# Designing a minibinder against a lamprey IAP repeat protein

How do you cover a greasy helical surface that has charges scattered through it? That is the problem at this site on baculoviral IAP repeat-containing protein 5.2-like, from lampreys (Petromyzontidae). Leucine, valine and phenylalanine side chains lie beside glutamates and arginines, so a binder has to bury the nonpolar groups without stranding the charged ones away from water.

Target sequence: MAMGVLSLREFATGAEFYEESRRAESFAASARDGGWDPAQMAAAGFVCLEQQQPGVDVTARCFFCLLEVRGWISGDDPRQVHALRSPACAFLALRTPYAILPVEEFLRLELQRAHNYVREMERRFLHEFMDSAATVRLHMERFIR

Starting binder, 63 residues: MSVMYFAKKAAKIIKEELGDGEEGKFLKEFFYEMLVDFLEDEYGADDKETKKAIKYLKKELLS

Co-folded model of the target and the binder:
Amino acid sequence: MAMGVLSLREFATGAEFYEESRRAESFAASARDGGWDPAQMAAAGFVCLEQQQPGVDVTARCFFCLLEVRGWISGDDPRQVHALRSPACAFLALRTPYAILPVEEFLRLELQRAHNYVREMERRFLHEFMDSAATVRLHMERFIR
Amino acid sequence: MSVMYFAKKAAKIIKEELGDGEEGKFLKEFFYEMLVDFLEDEYGADDKETKKAIKYLKKELLS
């Protein structure tokens, strides 16, 4: 699977990340630097995407709203970072554990999560397309000038 | 509230939110399977009304 590519397959398998323990497991290889706490990351809704450099930087993504955060430093509070950066995240706003939600409420929550994936996939596709178009336009402008 | 009433309400919500393109078809299948798991766990896989509701959902979401 290509790095950084979101897919509906990832949406479907990502339902496991409603479980905090599964989110915490995603950080197991990254915990050695002491700048952030895997338990606090997991409690805030984050999963570890990929550690770009061992011991230096971790990229965390909320499994629900798909906010990605890099550059974690000692003293960061993952829940505060999440709330500041994605205040509309419905998972962060939950007052009831997902496992005991009425099924209609969970269905609507899952539909929101699905829409978050679709919107992010479209945003990334558009971004890649615009970057390619901008590069071509700059090249053509140099030739025409 | 009957199992069939719930199934009809769930199908309505899903169809209002999801389209008929490839993404919508994938998501409708995902939600169908989620609803089947819920209904079988809640009401029993051998229950007659549960089976009827599941057939309704399959027709509405996967056709």

Every structure here, and every gain, loss or tie, is a computational estimate rather than a measurement.

The binder's first helix lies along target V103, E104, L107, R108 and L111. Its second helix shares part of that surface and also reaches target L8, F11 and A12. Each variant is made from, and compared with, the best design so far, which I call the working design. Mutated positions always belong to the binder.

## 1. I to H at position 13

Predicted binding for this variant is far weaker than for the working design. I13 rests against target E104, L107 and R108. With histidine, the binder docks differently: H13 touches target V5 and F125 and hydrogen-bonds to Y117. The polar ring probably fits the original patch poorly.

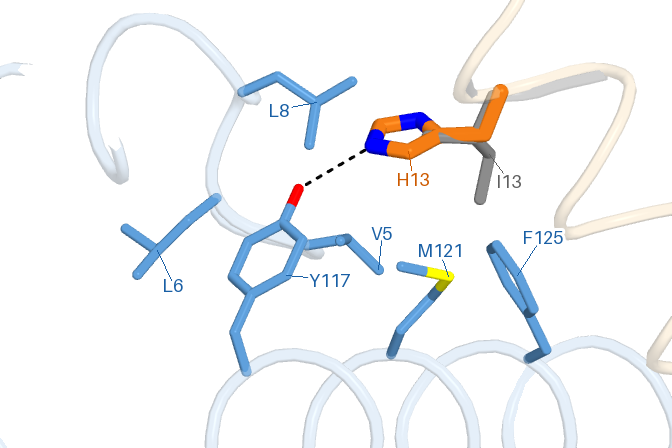
I to H at position 13 near target V5, Y117 and F125, with the old binder laid onto the new pose (old side chain gray, new one orange, target residues blue). Each close-up shows one of several predicted models, with close polar atoms joined by dashes; the discussion ignores those that don't recur across predictions.

## 2. F to L at position 31

This variant is predicted to underperform the working design badly. F31 spans target L107, E110, L111 and A114, while the leucine version has no reliable docking. Leucine is hydrophobic too, so the likely problem is losing the ring's size and flat shape.

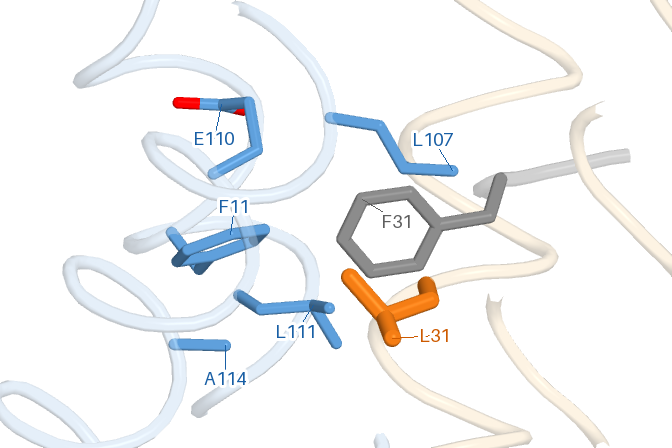
F to L at position 31, with target F11, L107, E110, L111 and A114.

## 3. I to F at position 14

The expected effect on the binder's hold is a large loosening. I14 touches target L107, and with phenylalanine the binder cannot be placed with confidence. There may be too little room for a ring here.

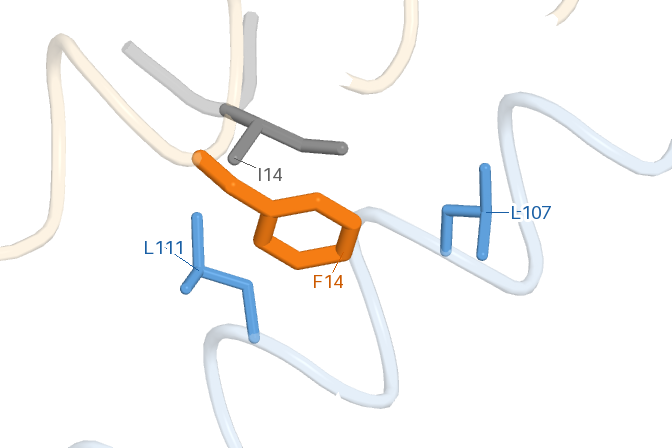
I to F at position 14, beside target L107 and L111.

## 4. E to Y at position 17, F to M at position 38

Modelling this pair suggests much poorer binding. Y17 keeps the contact with target L111 but loses the glutamate's hydrogen bond to H115. M38 still meets target V103 and adds F106, while binder E23 and F31 pick up target M121 and F11, respectively. The added contacts do not compensate, and neither mutation can be blamed alone.

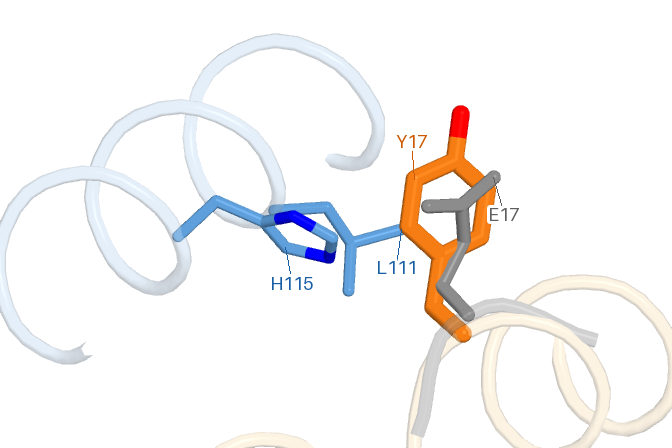
E to Y at position 17, beside target L111 and H115.

## 5. I to D at position 13

Computed binding falls far below that of the working design. No dependable pose replaces the isoleucine's packing on target E104, L107 and R108. Aspartate would put a negative charge near E104 and, like histidine, remove aliphatic surface that this spot seems to need.

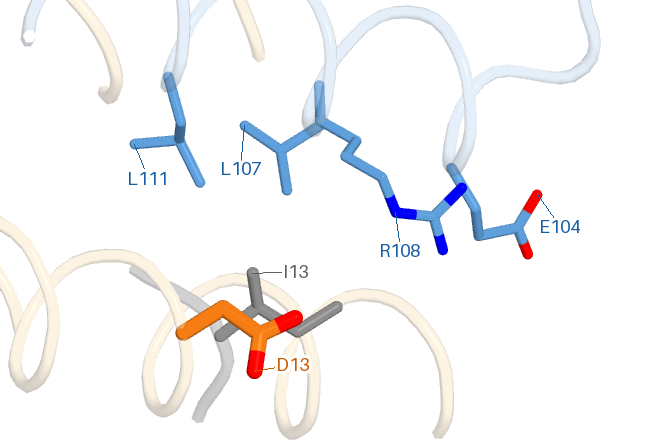
I to D at position 13, with target E104, L107, R108 and L111.

## 6. L to Q at position 27, F to L at position 38

In the prediction, this variant trails the working design by a wide margin. L27 sits among target L8, F11 and A114, and F38 covers V103; the variant's placement is uncertain. Burying a polar amide could be costly, though the smaller residue at 38 may also matter.

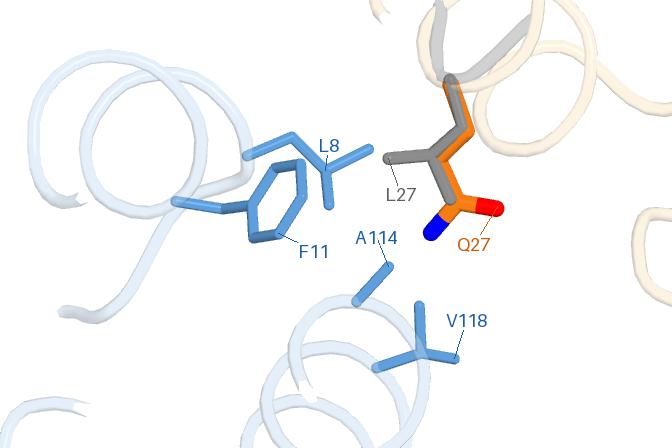
L to Q at position 27, with the variant laid onto the earlier pose near target L8, F11 and A114.

## 7. M to V at position 34

The modelled grip becomes much looser. M34 lies against target F106 and L107, and valine yields no convincing complex. Short and branched close to the backbone, it probably cannot follow methionine's path.

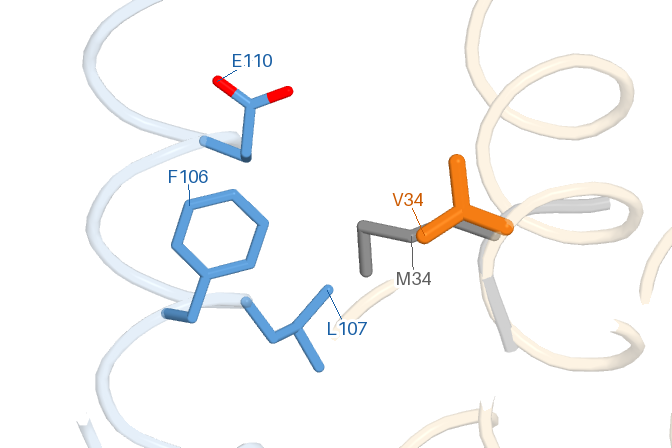
M to V at position 34, with the variant laid onto the earlier pose near target F106, L107 and E110.

## 8. E to V at position 17, M to K at position 34

Calculations on this pair point to far poorer binding, without a trustworthy pose. Valine cannot make E17's hydrogen bond to target H115, and lysine brings charge to where M34 meets target F106 and L107. Either could contribute.

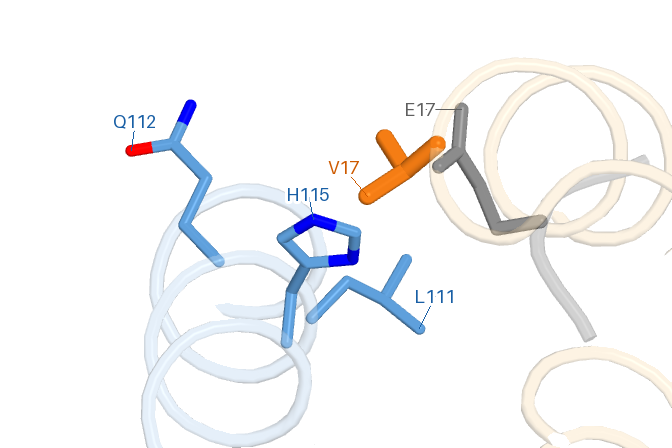
E to V at position 17, with target L111, Q112 and H115.

## 9. E to P at position 23, F to I at position 31

Predicted affinity is much lower than for the working design, and the docking is unresolved. Proline removes an acid that touches target L8 and sits near E122, but may disturb the helix. Isoleucine removes the ring lying across target L107 and L111. The two effects cannot be separated.

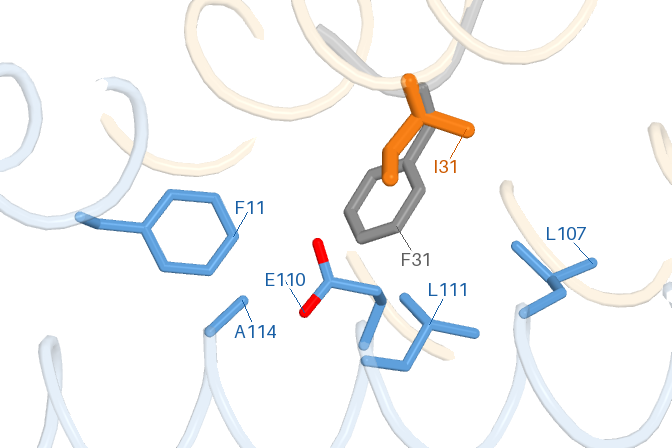
F to I at position 31, with the variant laid onto the earlier pose near target F11, L107 and L111.

## 10. M to R at position 34

This variant's computed binding falls well short of the working design's. R34 hydrogen-bonds to the backbone of target A12, but the methionine's contacts with F106 and L107 are gone. One polar bond seems a poor trade for that nonpolar fit.

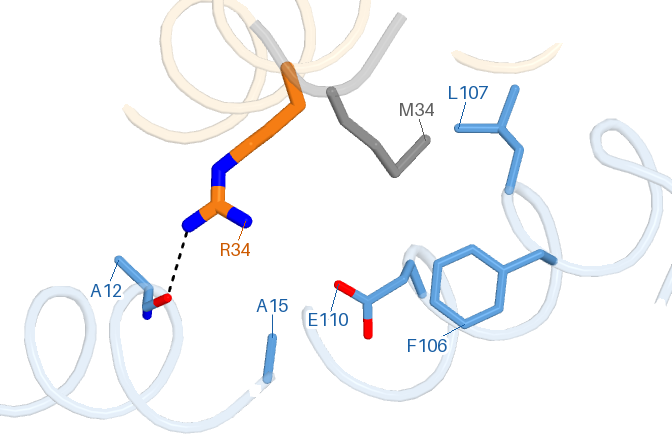
M to R at position 34, with target A12, F106 and L107.

## 11. E to Y at position 23

The predicted hold is far looser. E23 touches target L8 and lies near the like-charged E122, so removing its charge looks attractive. Yet tyrosine gives no credible pose, and the contacts do not explain why.

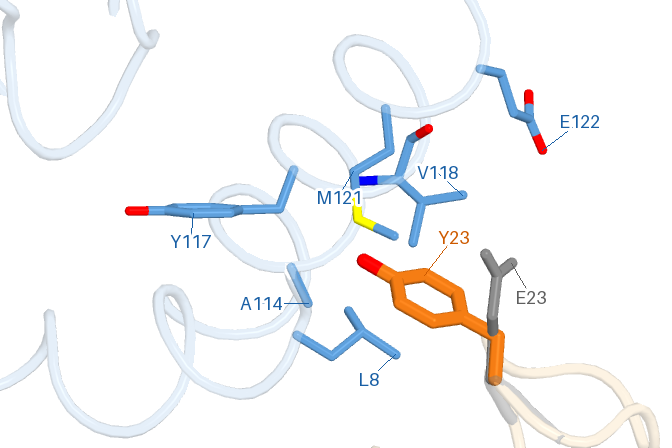
E to Y at position 23, with the variant laid onto the earlier pose near target L8, V118 and E122.

## 12. K to S at position 9, F to V at position 26

Modelling indicates much weaker binding. K9's packing and salt bridge with target E104 give way to a serine hydrogen bond. V26 keeps target L8 but loses A12. Both side chains shrink, and each one's share of the loss is unknown.

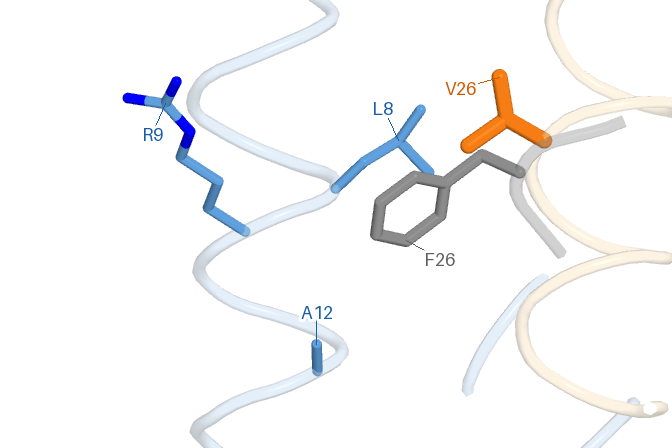
F to V at position 26, beside target L8, R9 and A12.

## 13. K to Y at position 9

Binding is expected to be far weaker than for the working design. Tyrosine cannot form the lysine's salt bridge to target E104, and no reliable complex emerges. Together with the serine variant, this suggests that the positive charge matters.

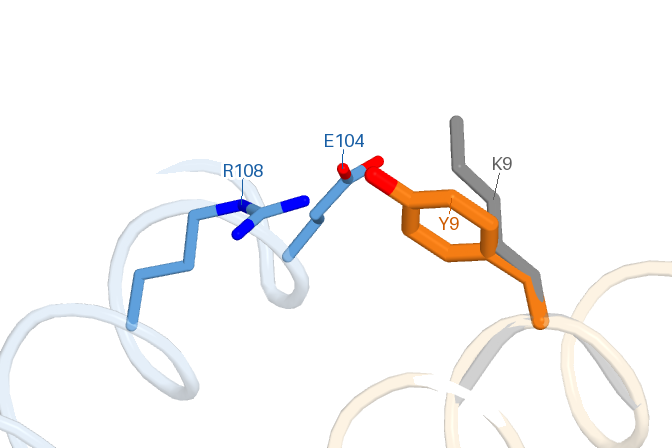
K to Y at position 9, with the variant laid onto the earlier pose near target E104 and R108.

## 14. A to L at position 10

This variant is predicted to outperform the working design. A10 only grazes target L107, whereas leucine nestles against V103, E104 and L107, apparently filling spare space. Elsewhere, binder E23 gains target V118 and binder K9 loses its packing against E104. The mutation is carried forward into the working design.

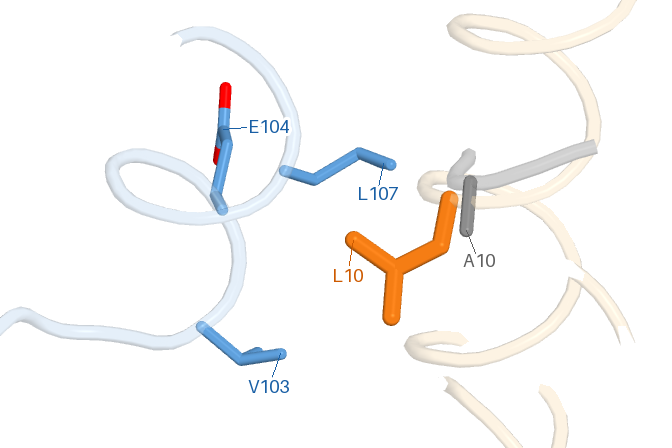
A to L at position 10, with target V103, E104 and L107.

## 15. M to I at position 34

The computed hold loosens greatly relative to the new working design. Isoleucine gives no secure placement, where methionine reaches target F106 and L107. As with valine, being hydrophobic is not enough; a flexible, unbranched, uncharged chain seems to fit best.

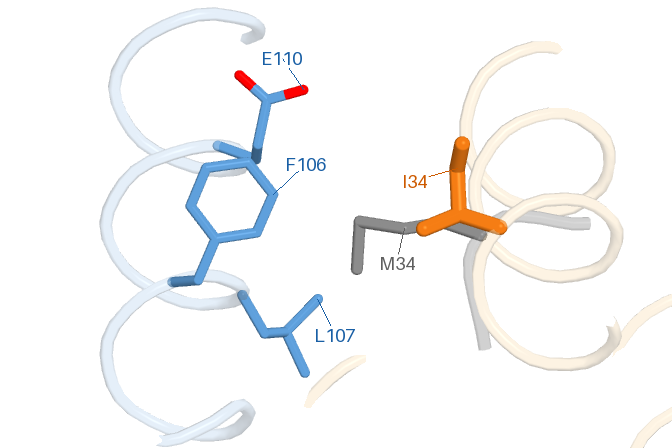
M to I at position 34, with the variant laid onto the earlier pose near target F106, L107 and E110.

## 16. F to R at position 26, F to A at position 31

The prediction for this pair is much poorer binding, with no settled pose. Arginine puts a charge where F26 covers target L8, and alanine strips away the ring over L107 and L111. Since even leucine is disfavored at 31, the alanine alone might account for it.

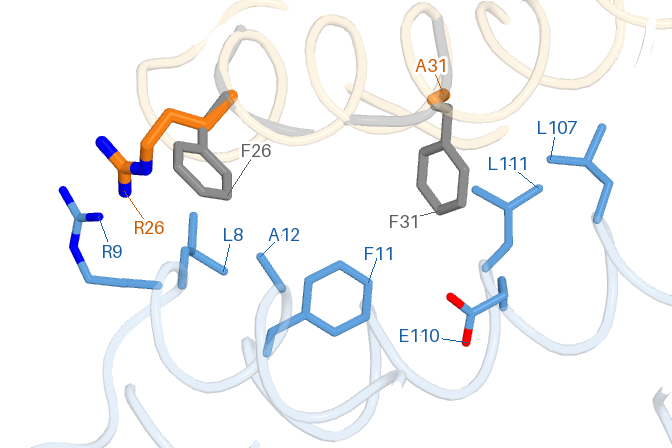
F to R at position 26 and F to A at position 31, with the variant laid onto the earlier pose near target L8, R9, L107 and L111.

## 17. E to D at position 17

Predicted binding is about level with the working design. D17 keeps both the contact with target L111 and the hydrogen bond to H115, and also packs against that histidine. Either acid seems to serve, and the working design retains E17.

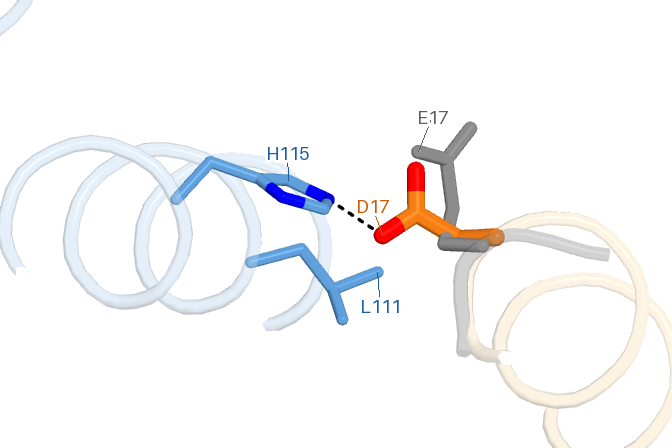
E to D at position 17, beside target L111 and H115.

## 18. F to E at position 6, F to Y at position 30

In the model, this variant binds better than the working design. E6 all but gives up the phenylalanine's contact with target V103. Y30 keeps its ring on target F11 and A12 and adds a hydrogen bond to E110. That bond is a plausible source of the gain, but neither mutation is tested alone. Both join the working design.

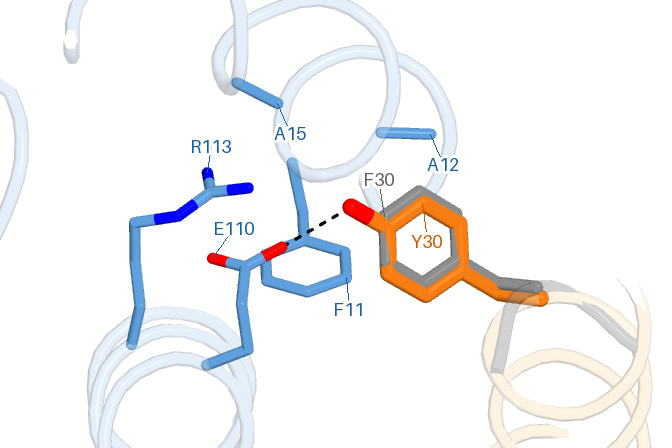
F to Y at position 30, with target F11, A12 and E110.

## 19. F to Y at position 26

The predicted hold is neither noticeably tighter nor looser. In the current working design, F26 touches target L8 and R9; Y26 keeps only L8. The hydroxyl finds no partner on the target, so this ring seems to gain nothing from it. F26 stays.

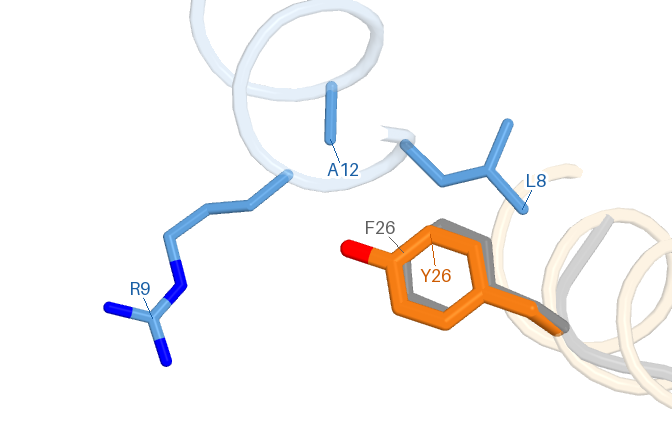
F to Y at position 26, beside target L8, R9 and A12.

## What this target wants from a binder

The best design is variant 18, carrying F to E at position 6, A to L at position 10 and F to Y at position 30. Its modelled interface is confident, and its predicted binding is far stronger than the starting design's.

Final sequence: MSVMYEAKKLAKIIKEELGDGEEGKFLKEYFYEMLVDFLEDEYGADDKETKKAIKYLKKELLS

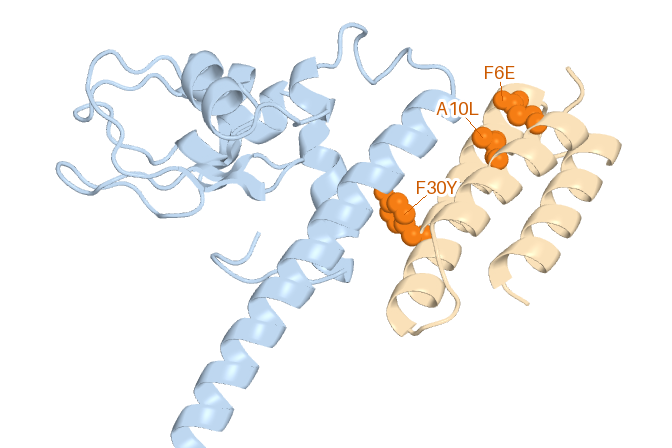
The final complex, with the target pale blue, the binder pale orange and the side chains that differ from the start as orange spheres.

The predictions favor a closely fitted nonpolar core around target L107: leucine at binder position 10, isoleucines at 13 and 14, phenylalanine at 31 and methionine at 34. Binder L27 and an aromatic ring at 26 cover target L8, while F38 covers V103, although the evidence for L27 and F38 comes only from paired mutations.

Around that core, they favor lysine at 9 opposite target E104 and, with the same caveat about pairing, tyrosine at 30 reaching target E110. Position 17 accepts either acid, though its hydrogen bond to target H115 is absent from the final model. Position 6 can do without its ring, at least alongside Y30.

The predictions argue against polar residues at 13, a ring at 14, smaller side chains at 31, branching or charge at 34, and tyrosine at 9 or 23. They favor filling spare space while preserving the shapes that already fit.